User: The target is the restriction system protein Mrr-like N-terminal domain-containing protein from Cylindrospermopsis raciborskii.

Target sequence: MPIPDYQSLMLPVLQSAAQGEVKLGDVVTSLAKTLALTDEEVAQLFLSGRQNVFANRVSWAKFGLNKAELIESTRHGYLMLP

Starting antibody Fv, numbered sequentially along each chain: VH: QVQLQESGPGLVKPSETLSLTCTVSGGSVSSSDYAWGWIRQPPGKGLEWIGSILDRETTSYNPSLKSRVTISVDTSKNQFSLKMNSMTAADTAVYYCARLTWDVILDDDTEDPLFFDYWGQGTLVTVSS VL: QSALTQPPSVSGAPGQRVAISCTGSSAYIGPDTDVHWYQQLPRTAPKLLIYGNTIRPSGVPDRFSGSQSGTSASLVITGLQPEDEADYFCQSIHIETLLSVFGTGTKVTVL

Modelled complex:
Amino acid sequence: MPIPDYQSLMLPVLQSAAQGEVKLGDVVTSLAKTLALTDEEVAQLFLSGRQNVFANRVSWAKFGLNKAELIESTRHGYLMLP
Amino acid sequence: QVQLQESGPGLVKPSETLSLTCTVSGGSVSSSDYAWGWIRQPPGKGLEWIGSILDRETTSYNPSLKSRVTISVDTSKNQFSLKMNSMTAADTAVYYCARLTWDVILDDDTEDPLFFDYWGQGTLVTVSS
Amino acid sequence: QSALTQPPSVSGAPGQRVAISCTGSSAYIGPDTDVHWYQQLPRTAPKLLIYGNTIRPSGVPDRFSGSQSGTSASLVITGLQPEDEADYFCQSIHIETLLSVFGTGTKVTVL
């Protein structure tokens, strides 16, 4: 399966934050398992050779949820329900 | 290799509306992995961010320009556009389009940095009667 | 109206070190913000030079380095080369809103 787009990740990211403040890196790791991403998909980079595709999409999902006021950023790299 | 190219009129009369288009090649403007922005530079002066658009709908604009700016996406032409109403001589500038991207550093556990990685060559717009 | 202030110009001879400051209020530069740097060669578009305070994209020489402390960020060029003569702009982007501000710009002159 292709790596989910950020819109598809918004609900899973919101659900991850429902249990309290979470670190973005832990959300990426946890969702990779929950969504059954392969090792190749988890490791996939953009053409720059540095930026991780799945992590970037999780971050855009976080942005969308924050814009919708469904989560807040508590500190650098963390998110929770308001 | 993504490339961006601005197009539009080089001359606009005062009070008229500027309409610029940025054509994206080597990538898709409809990709949900990126946002797209407009930046301008008056001759001999610094850079001023105008606005950015994500996912064809979510916009953010410079508060000082917000009342007269609209950014939109045309997926059929792989383009995004800037409209700016009520142009004055103070709006004479080189206008750039650029791609906004994210680098998330997993080992640092911080979501970071958000920046413009590719820029168009720029197009000069002169506002003159 | 720039919220990020840079010196208008700095100069150095080839091989020397120059530093460019970028200062602003804690709303723009602080512990929870990142600063990016762009190089603009004469009559060209800006090009990404440093992002995330310190990260060099592929192709940027290691003589360019960035740092951030308090309400100030700094771009340092060591071993100054004639081709480094350009304008340099800092930038911050508010991650939650995409609101962006550029610094006032610094012209680097190689003597």
């Amino acid at each position: 399966m292709p790596i989910p787009d950020y819109q598809s990740l918004m609900l899973p990211v919101l659900q991850s934050a429902a249990q309290g403040e979470v670190k973005l890196g832990d959300v990426v790791t946890s969702l990779a398992k929950t969504l059954a991403l392969t090792d190749e998909e988890v490791a996939q980079l953009f053409l720059s050779g540095r930026q991780n595709v799945f992590a970037n999409r999780v971050s855009w999902a976080k942005f969308g949820l924050n814009k919708a006021e469904l989560i807040e950023s508590t500190r650098h790299g963390y998110l929770m329900l308001p | 290799q993504v490339q961006l190219q601005e197009s539009g009129p080089g001359l606009v009369k005062p009070s008229e509306t500027l309409s610029l288009t940025c054509t994206v090649s080597g990538g898709s403007v409809s990709s949900s992995d990126y946002a797209w922005g407009w930046i301008r530079q008056p001759p001999g002066k610094g850079l001023e961010w105008i606005g950015s658009i994500l996912d064809r709908e979510t916009t953010s604009y410079n508060p000082s320009l917000k009342s007269r700016v609209t950014i939109s996406v045309d997926t059929s032409k792989n383009q995004f556009s800037l409209k700016m109403n009520s142009m004055t001589a103070a709006d004479t500038a080189v206008y750039y389009c650029a791609r906004l991207t994210w680098d998330v550093i997993l080992d640092d556990d911080t979501e970071d940095p958000l920046f413009f990685d590719y820029w168009g060559q720029g197009t000069l717009v002169t506002v003159s009667s | 109206q720039s919220a990020l202030t840079q010196p208008p110009s700095v100069s150095g001879a080839p091989g020397q070190r120059v530093a460019i400051s970028c200062t602003g209020s804690s709303a723009y530069i602080g512990p929870d913000t990142d600063v990016h740097w762009y190089q603009q060669l004469p009559r060209t578009a800006p090009k990404l030079l440093i992002y995330g305070n310190t990260i060099r994209p592929s192709g940027v020489p290691d003589r360019f380095s960035g740092s951030q402390s308090g309400t100030s960020a700094s771009l340092v060029i060591t071993g100054l080369q004639p081709e480094d003569e350009a304008d340099y702009f800092c930038q911050s982007i508010h991650i939650e809103t995409l609101l962006s501000v550029f610094g006032t710009g610094t012209k680097v002159t190689v003597l």

Reply: Every structure and outcome here comes from computational prediction, not from an assay.

User: What happens with heavy-chain L to K at position 54, in CDR-H2, and D to K at position 103, in CDR-H3?

Reply: The pair is predicted to destabilize the complex severely, so the starting design remains the template, the best so far. L54 lies against target Y6, W60 and F63, and D103 against target R50 and Q51. The new design has no reliable pose, but lysine plausibly suits neither an aromatic patch nor a neighbouring arginine.

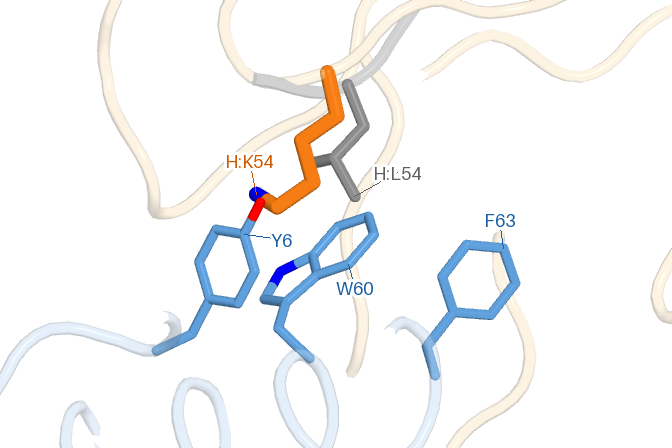
Heavy-chain L to K at position 54, with the old side chain gray, the new one orange and target Y6, W60 and F63 blue. In every panel, a dashed line is a polar contact in that particular model; some don't hold up in repeat predictions, and the text doesn't count them.

User: And heavy-chain D to M at position 33, in CDR-H1, with T to A at position 58, in CDR-H2?

Reply: This scores far below the template and is dropped. D33 forms a salt bridge with target R57, while T58 rests on target F63 and K67. Methionine lacks the charge and alanine offers less surface, but with the new pose uncertain, either could be responsible.

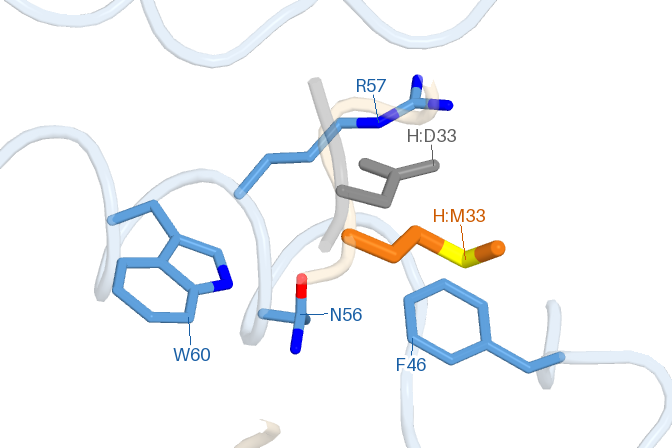
Heavy-chain D to M at position 33, with target F46, N56, R57 and W60.

User: What about heavy-chain W to A at position 102, in CDR-H3?

Reply: Predicted affinity increases, and this becomes the template. Alanine gives up packing against target S59 and F63 but keeps the W60 contact and the backbone hydrogen bonds to Q51 and N56. Heavy-chain D112 gains a hydrogen bond to target S59, so removing the indole may let the loop settle differently.

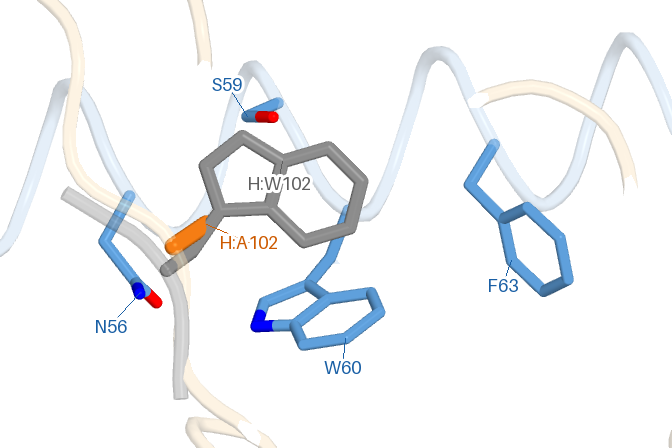
Heavy-chain W to A at position 102, with target N56, S59, W60 and F63.

User: How about heavy-chain D to G at position 55, in CDR-H2, with light-chain E to Q at position 96, in CDR-L3?

Reply: The modelled interface improves, and both are kept. G55 loses aspartate's hydrogen bonds to target Y6 and Q7, while Q96 replaces packing against target N66 with a backbone hydrogen bond. Heavy-chain S60 also gains a hydrogen bond to target K67. Neither substitution can be credited alone.

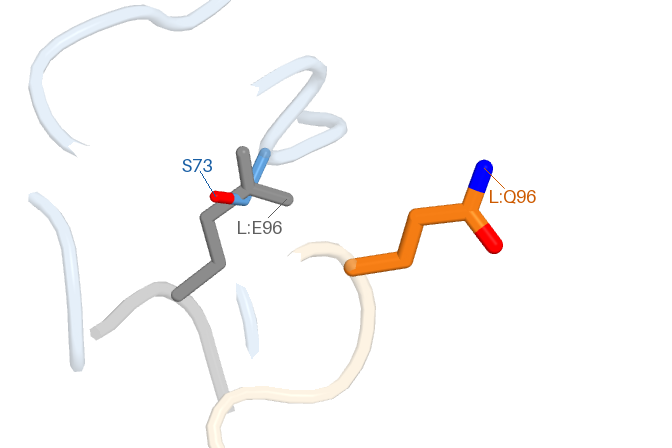
Light-chain E to Q at position 96, with target S73 and the old binder laid onto the new pose.

User: What does heavy-chain A to F at position 102 do?

Reply: It scores about level with the template, so alanine stays. Where A102 now only grazes the target, phenylalanine lies against target S59 and W60 and makes a backbone hydrogen bond to Q51. This ring seems tolerated but unnecessary.

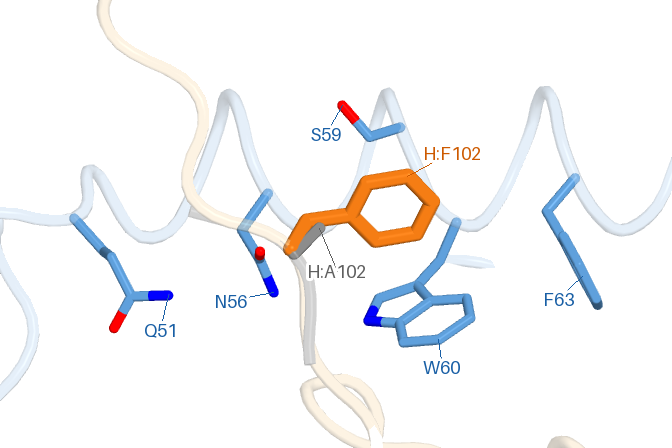
Heavy-chain A to F at position 102, with target Q51, S59 and W60.

User: And heavy-chain D to P at position 33 with A to L at position 35, both in CDR-H1?

Reply: Predicted affinity decreases sharply, and the template stands. Besides pairing with target R57, D33 makes backbone hydrogen bonds to target N56 and W60, and heavy-chain A35 sits against that same tryptophan. No dependable pose emerges. Proline lacks both the charge and a backbone NH, and leucine might crowd W60.

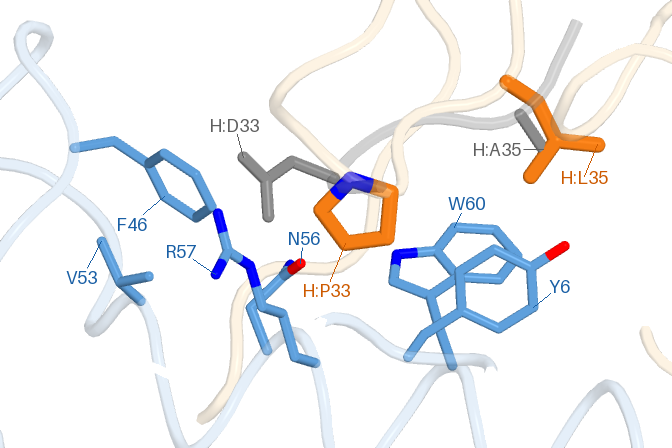
Heavy-chain D to P at position 33 and A to L at position 35, with target F46, N56, R57 and W60.

User: What about light-chain I to L at position 95, in CDR-L3?

Reply: Predicted affinity is essentially unchanged, so isoleucine stays. Leucine keeps the backbone hydrogen bond to target S73 and the packing against H76, but loses R75. The exact branching appears to matter little.

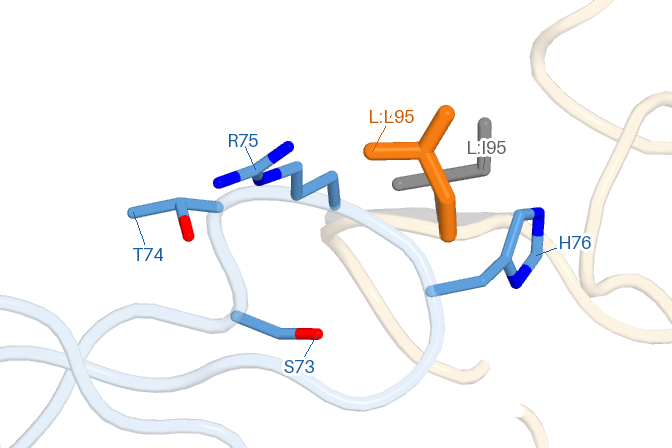
Light-chain I to L at position 95, with target S73, R75 and H76.

User: How does heavy-chain D to E at position 33 fare with light-chain T to I at position 97, in CDR-L3?

Reply: The modelled interface deteriorates, and neither is kept. E33 hydrogen-bonds to target S48 and Q51, abandoning the R57 salt bridge and the N56 backbone bond. I97 preserves threonine's backbone bond to target K67. The longer acid may fit poorly, though its effect is not isolated.

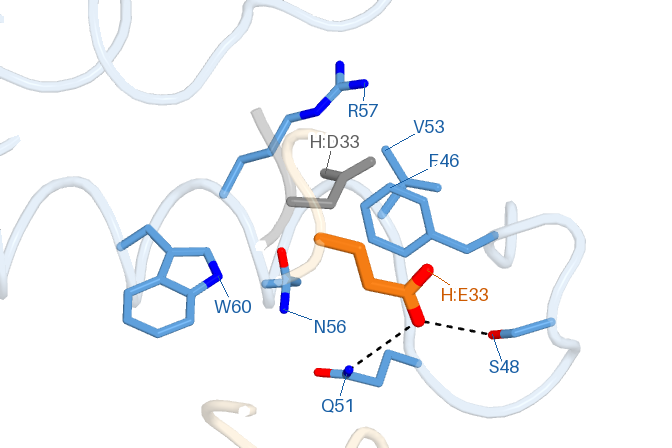
Heavy-chain D to E at position 33, with target S48, Q51, N56 and R57.

User: What of heavy-chain T to D at position 59, in CDR-H2, with light-chain Q to L at position 96 and L to N at position 98, in CDR-L3?

Reply: That design scores far below the template and is set aside. D59 loses threonine's faint contact with target K67, and L96 loses the backbone bond to target N66. N98 still meets target F63, but no longer N66 or S73. A looser hold by CDR-L3 may contribute.

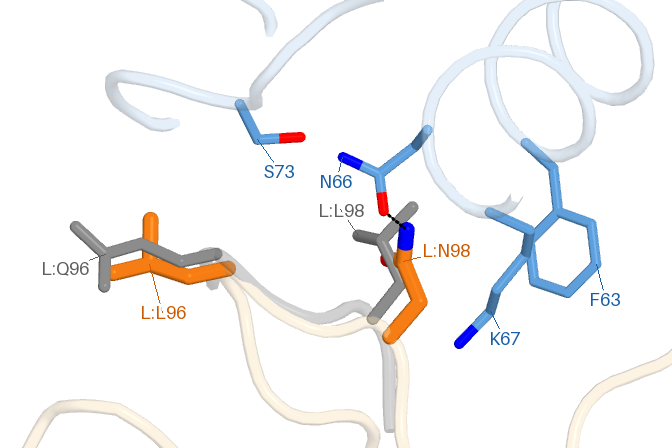
Light-chain L to N at position 98 and Q to L at position 96, with target F63, N66, K67 and S73.

User: And light-chain L to G at position 98 alone?

Reply: It is predicted to destabilize the complex, so leucine stays. L98 covers target F63, N66 and S73, whereas glycine only brushes K67. CDR-H3 contacts also shift, with heavy-chain E111 replacing D112 as the partner of target K62. Leucine's nonpolar bulk probably helps seat the antibody.

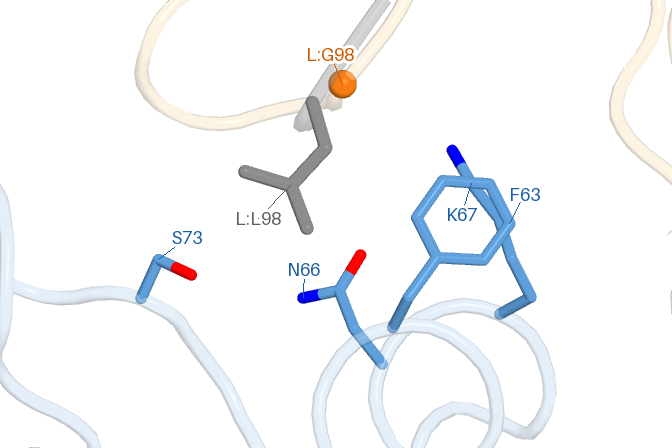
Light-chain L to G at position 98, with target F63, N66, K67 and S73.

User: What happens with heavy-chain L to T at position 54 and T to I at position 58?

Reply: The modelled interface deteriorates markedly, leaving the template as it is. T54 still contacts target Y6 and W60 but loses F63. I58 keeps threonine's contacts with target F63 and K67 and adds G64, while heavy-chain R56 gains a salt bridge to target D5. Poorer coverage of the aromatic patch by the small, polar T54 may outweigh those gains.

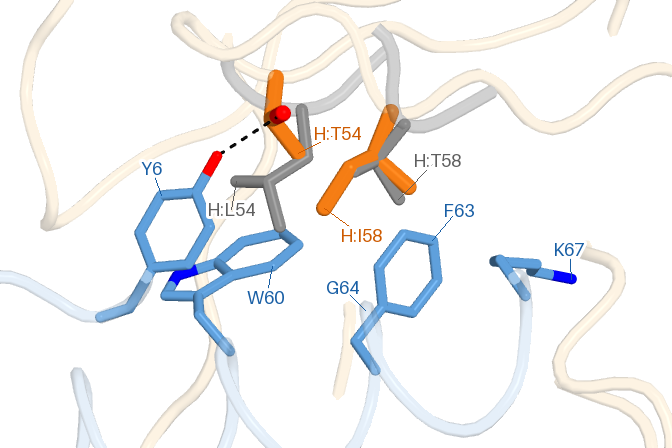
Heavy-chain T to I at position 58 and L to T at position 54, with target Y6, W60, F63, G64 and K67.

User: How about heavy-chain T to I at position 58 and, in CDR-H3, D to E at position 112, with light-chain I to V at position 95?

Reply: Together they are predicted to stabilize the complex, and all enter the template. I58 again adds target G64. E112 keeps the salt bridge to target K62 and reaches L24, while losing a hydrogen bond to the G77 backbone. V95 retains isoleucine's contacts. The credit cannot be divided, but I58 is evidently acceptable here, which points toward T54 as the previous design's problem.

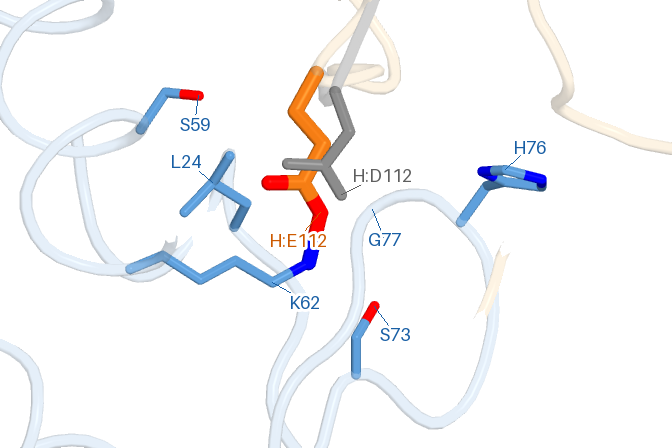
Heavy-chain D to E at position 112, with target L24, K62 and G77.

User: And heavy-chain L to F at position 100 and I to W at position 105, in CDR-H3, with light-chain I to Y at position 55, in CDR-L2?

Reply: Predicted affinity hardly moves, and none is adopted. F100 adds target F63 to leucine's W60 contact. W105 packs against target R50, which I105 only skims, and Y55 keeps its predecessor's R50 contact. Heavy-chain D103 also gains a salt bridge to that arginine. These contacts do not explain the lack of benefit.

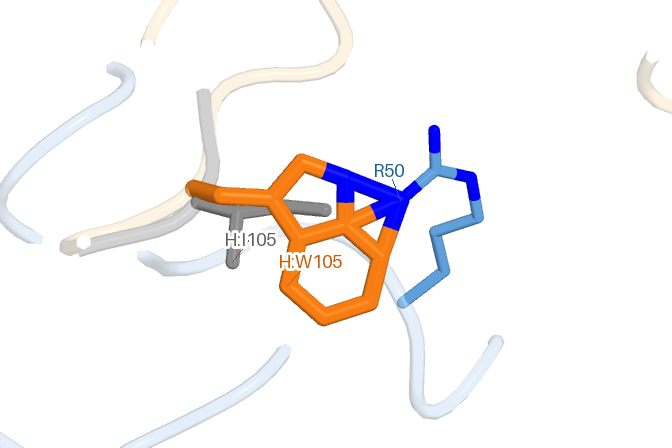
Heavy-chain I to W at position 105, with target R50.

User: What about heavy-chain D to N at position 33 with E to S at position 111, in CDR-H3?

Reply: This scores above the template and replaces it. N33 keeps the packing against target F46 and the backbone bonds to N56 and W60, and exchanges the R57 salt bridge for a hydrogen bond. E111 has only marginal contact with target H76 and G77, and S111 has none that persists. Either substitution could supply the gain, but length and polarity seem more important than charge at position 33.

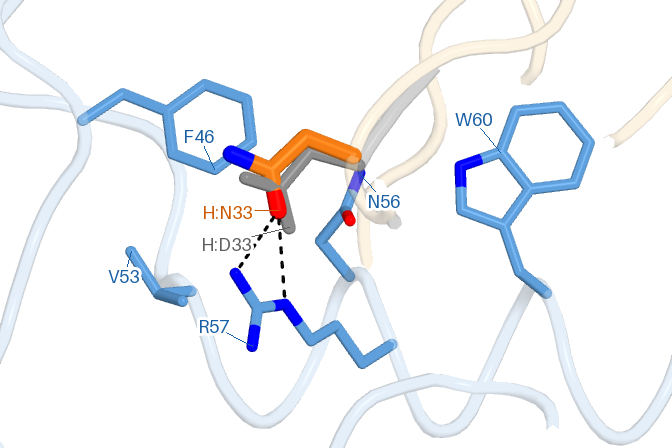
Heavy-chain D to N at position 33, with target F46, N56, R57 and W60.

User: What does heavy-chain S to E at position 60, in CDR-H2, do?

Reply: Predicted affinity decreases, so serine stays. S60 both hydrogen-bonds to target K67 and packs against it. Glutamate forms a salt bridge instead, while contacts elsewhere with target Y6, W60 and H76 are lost. Accommodating the longer side chain may disturb that packing.

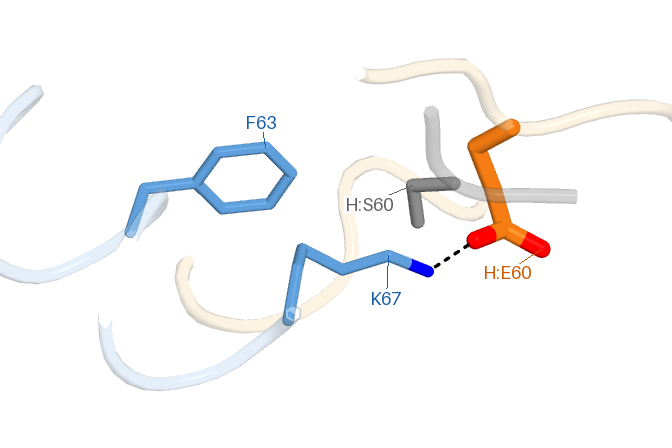
Heavy-chain S to E at position 60, with target F63 and K67.

User: Which design is best overall, and what does this target want from a binder?

Reply: The best carries heavy-chain N33, G55, I58, A102, S111 and E112, with light-chain V95 and Q96. It scores far above the start, with a confidently predicted interface.

Its sequence: VH: QVQLQESGPGLVKPSETLSLTCTVSGGSVSSSNYAWGWIRQPPGKGLEWIGSILGREITSYNPSLKSRVTISVDTSKNQFSLKMNSMTAADTAVYYCARLTADVILDDDTSEPLFFDYWGQGTLVTVSS VL: QSALTQPPSVSGAPGQRVAISCTGSSAYIGPDTDVHWYQQLPRTAPKLLIYGNTIRPSGVPDRFSGSQSGTSASLVITGLQPEDEADYFCQSIHVQTLLSVFGTGTKVTVL

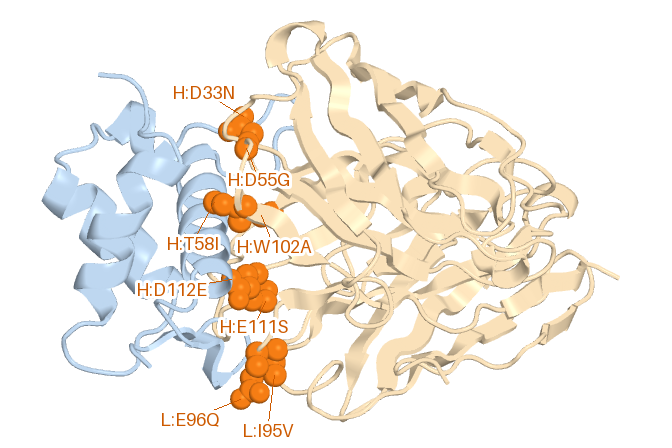
The final complex, with the target pale blue, the binder pale orange and side chains that differ from the start as orange spheres.

The predictions favor nonpolar coverage of target Y6, W60 and F63, supplied by heavy-chain A35, L54, I58, L100 and L114 and light-chain L98. Of these, only L98 is tested alone. Alanine suffices at heavy-chain position 102, which hydrogen-bonds through its backbone.

Around that patch, they favor a short polar residue at heavy-chain position 33 for target R57, serine at 60 for target K67, and an acid at 112 for target K62. Light-chain position 95 accepts branched nonpolar residues against target H76, while light-chain Q96 and T97 make backbone bonds to target N66 and K67.

They disfavor tryptophan at heavy-chain position 102, glutamate at heavy-chain position 60 and glycine at light-chain position 98. Combined substitutions also caution, less directly, against lysine or threonine at heavy-chain position 54 and methionine, proline or glutamate at 33. Extra aromatic bulk or another salt bridge does not reliably raise predicted affinity.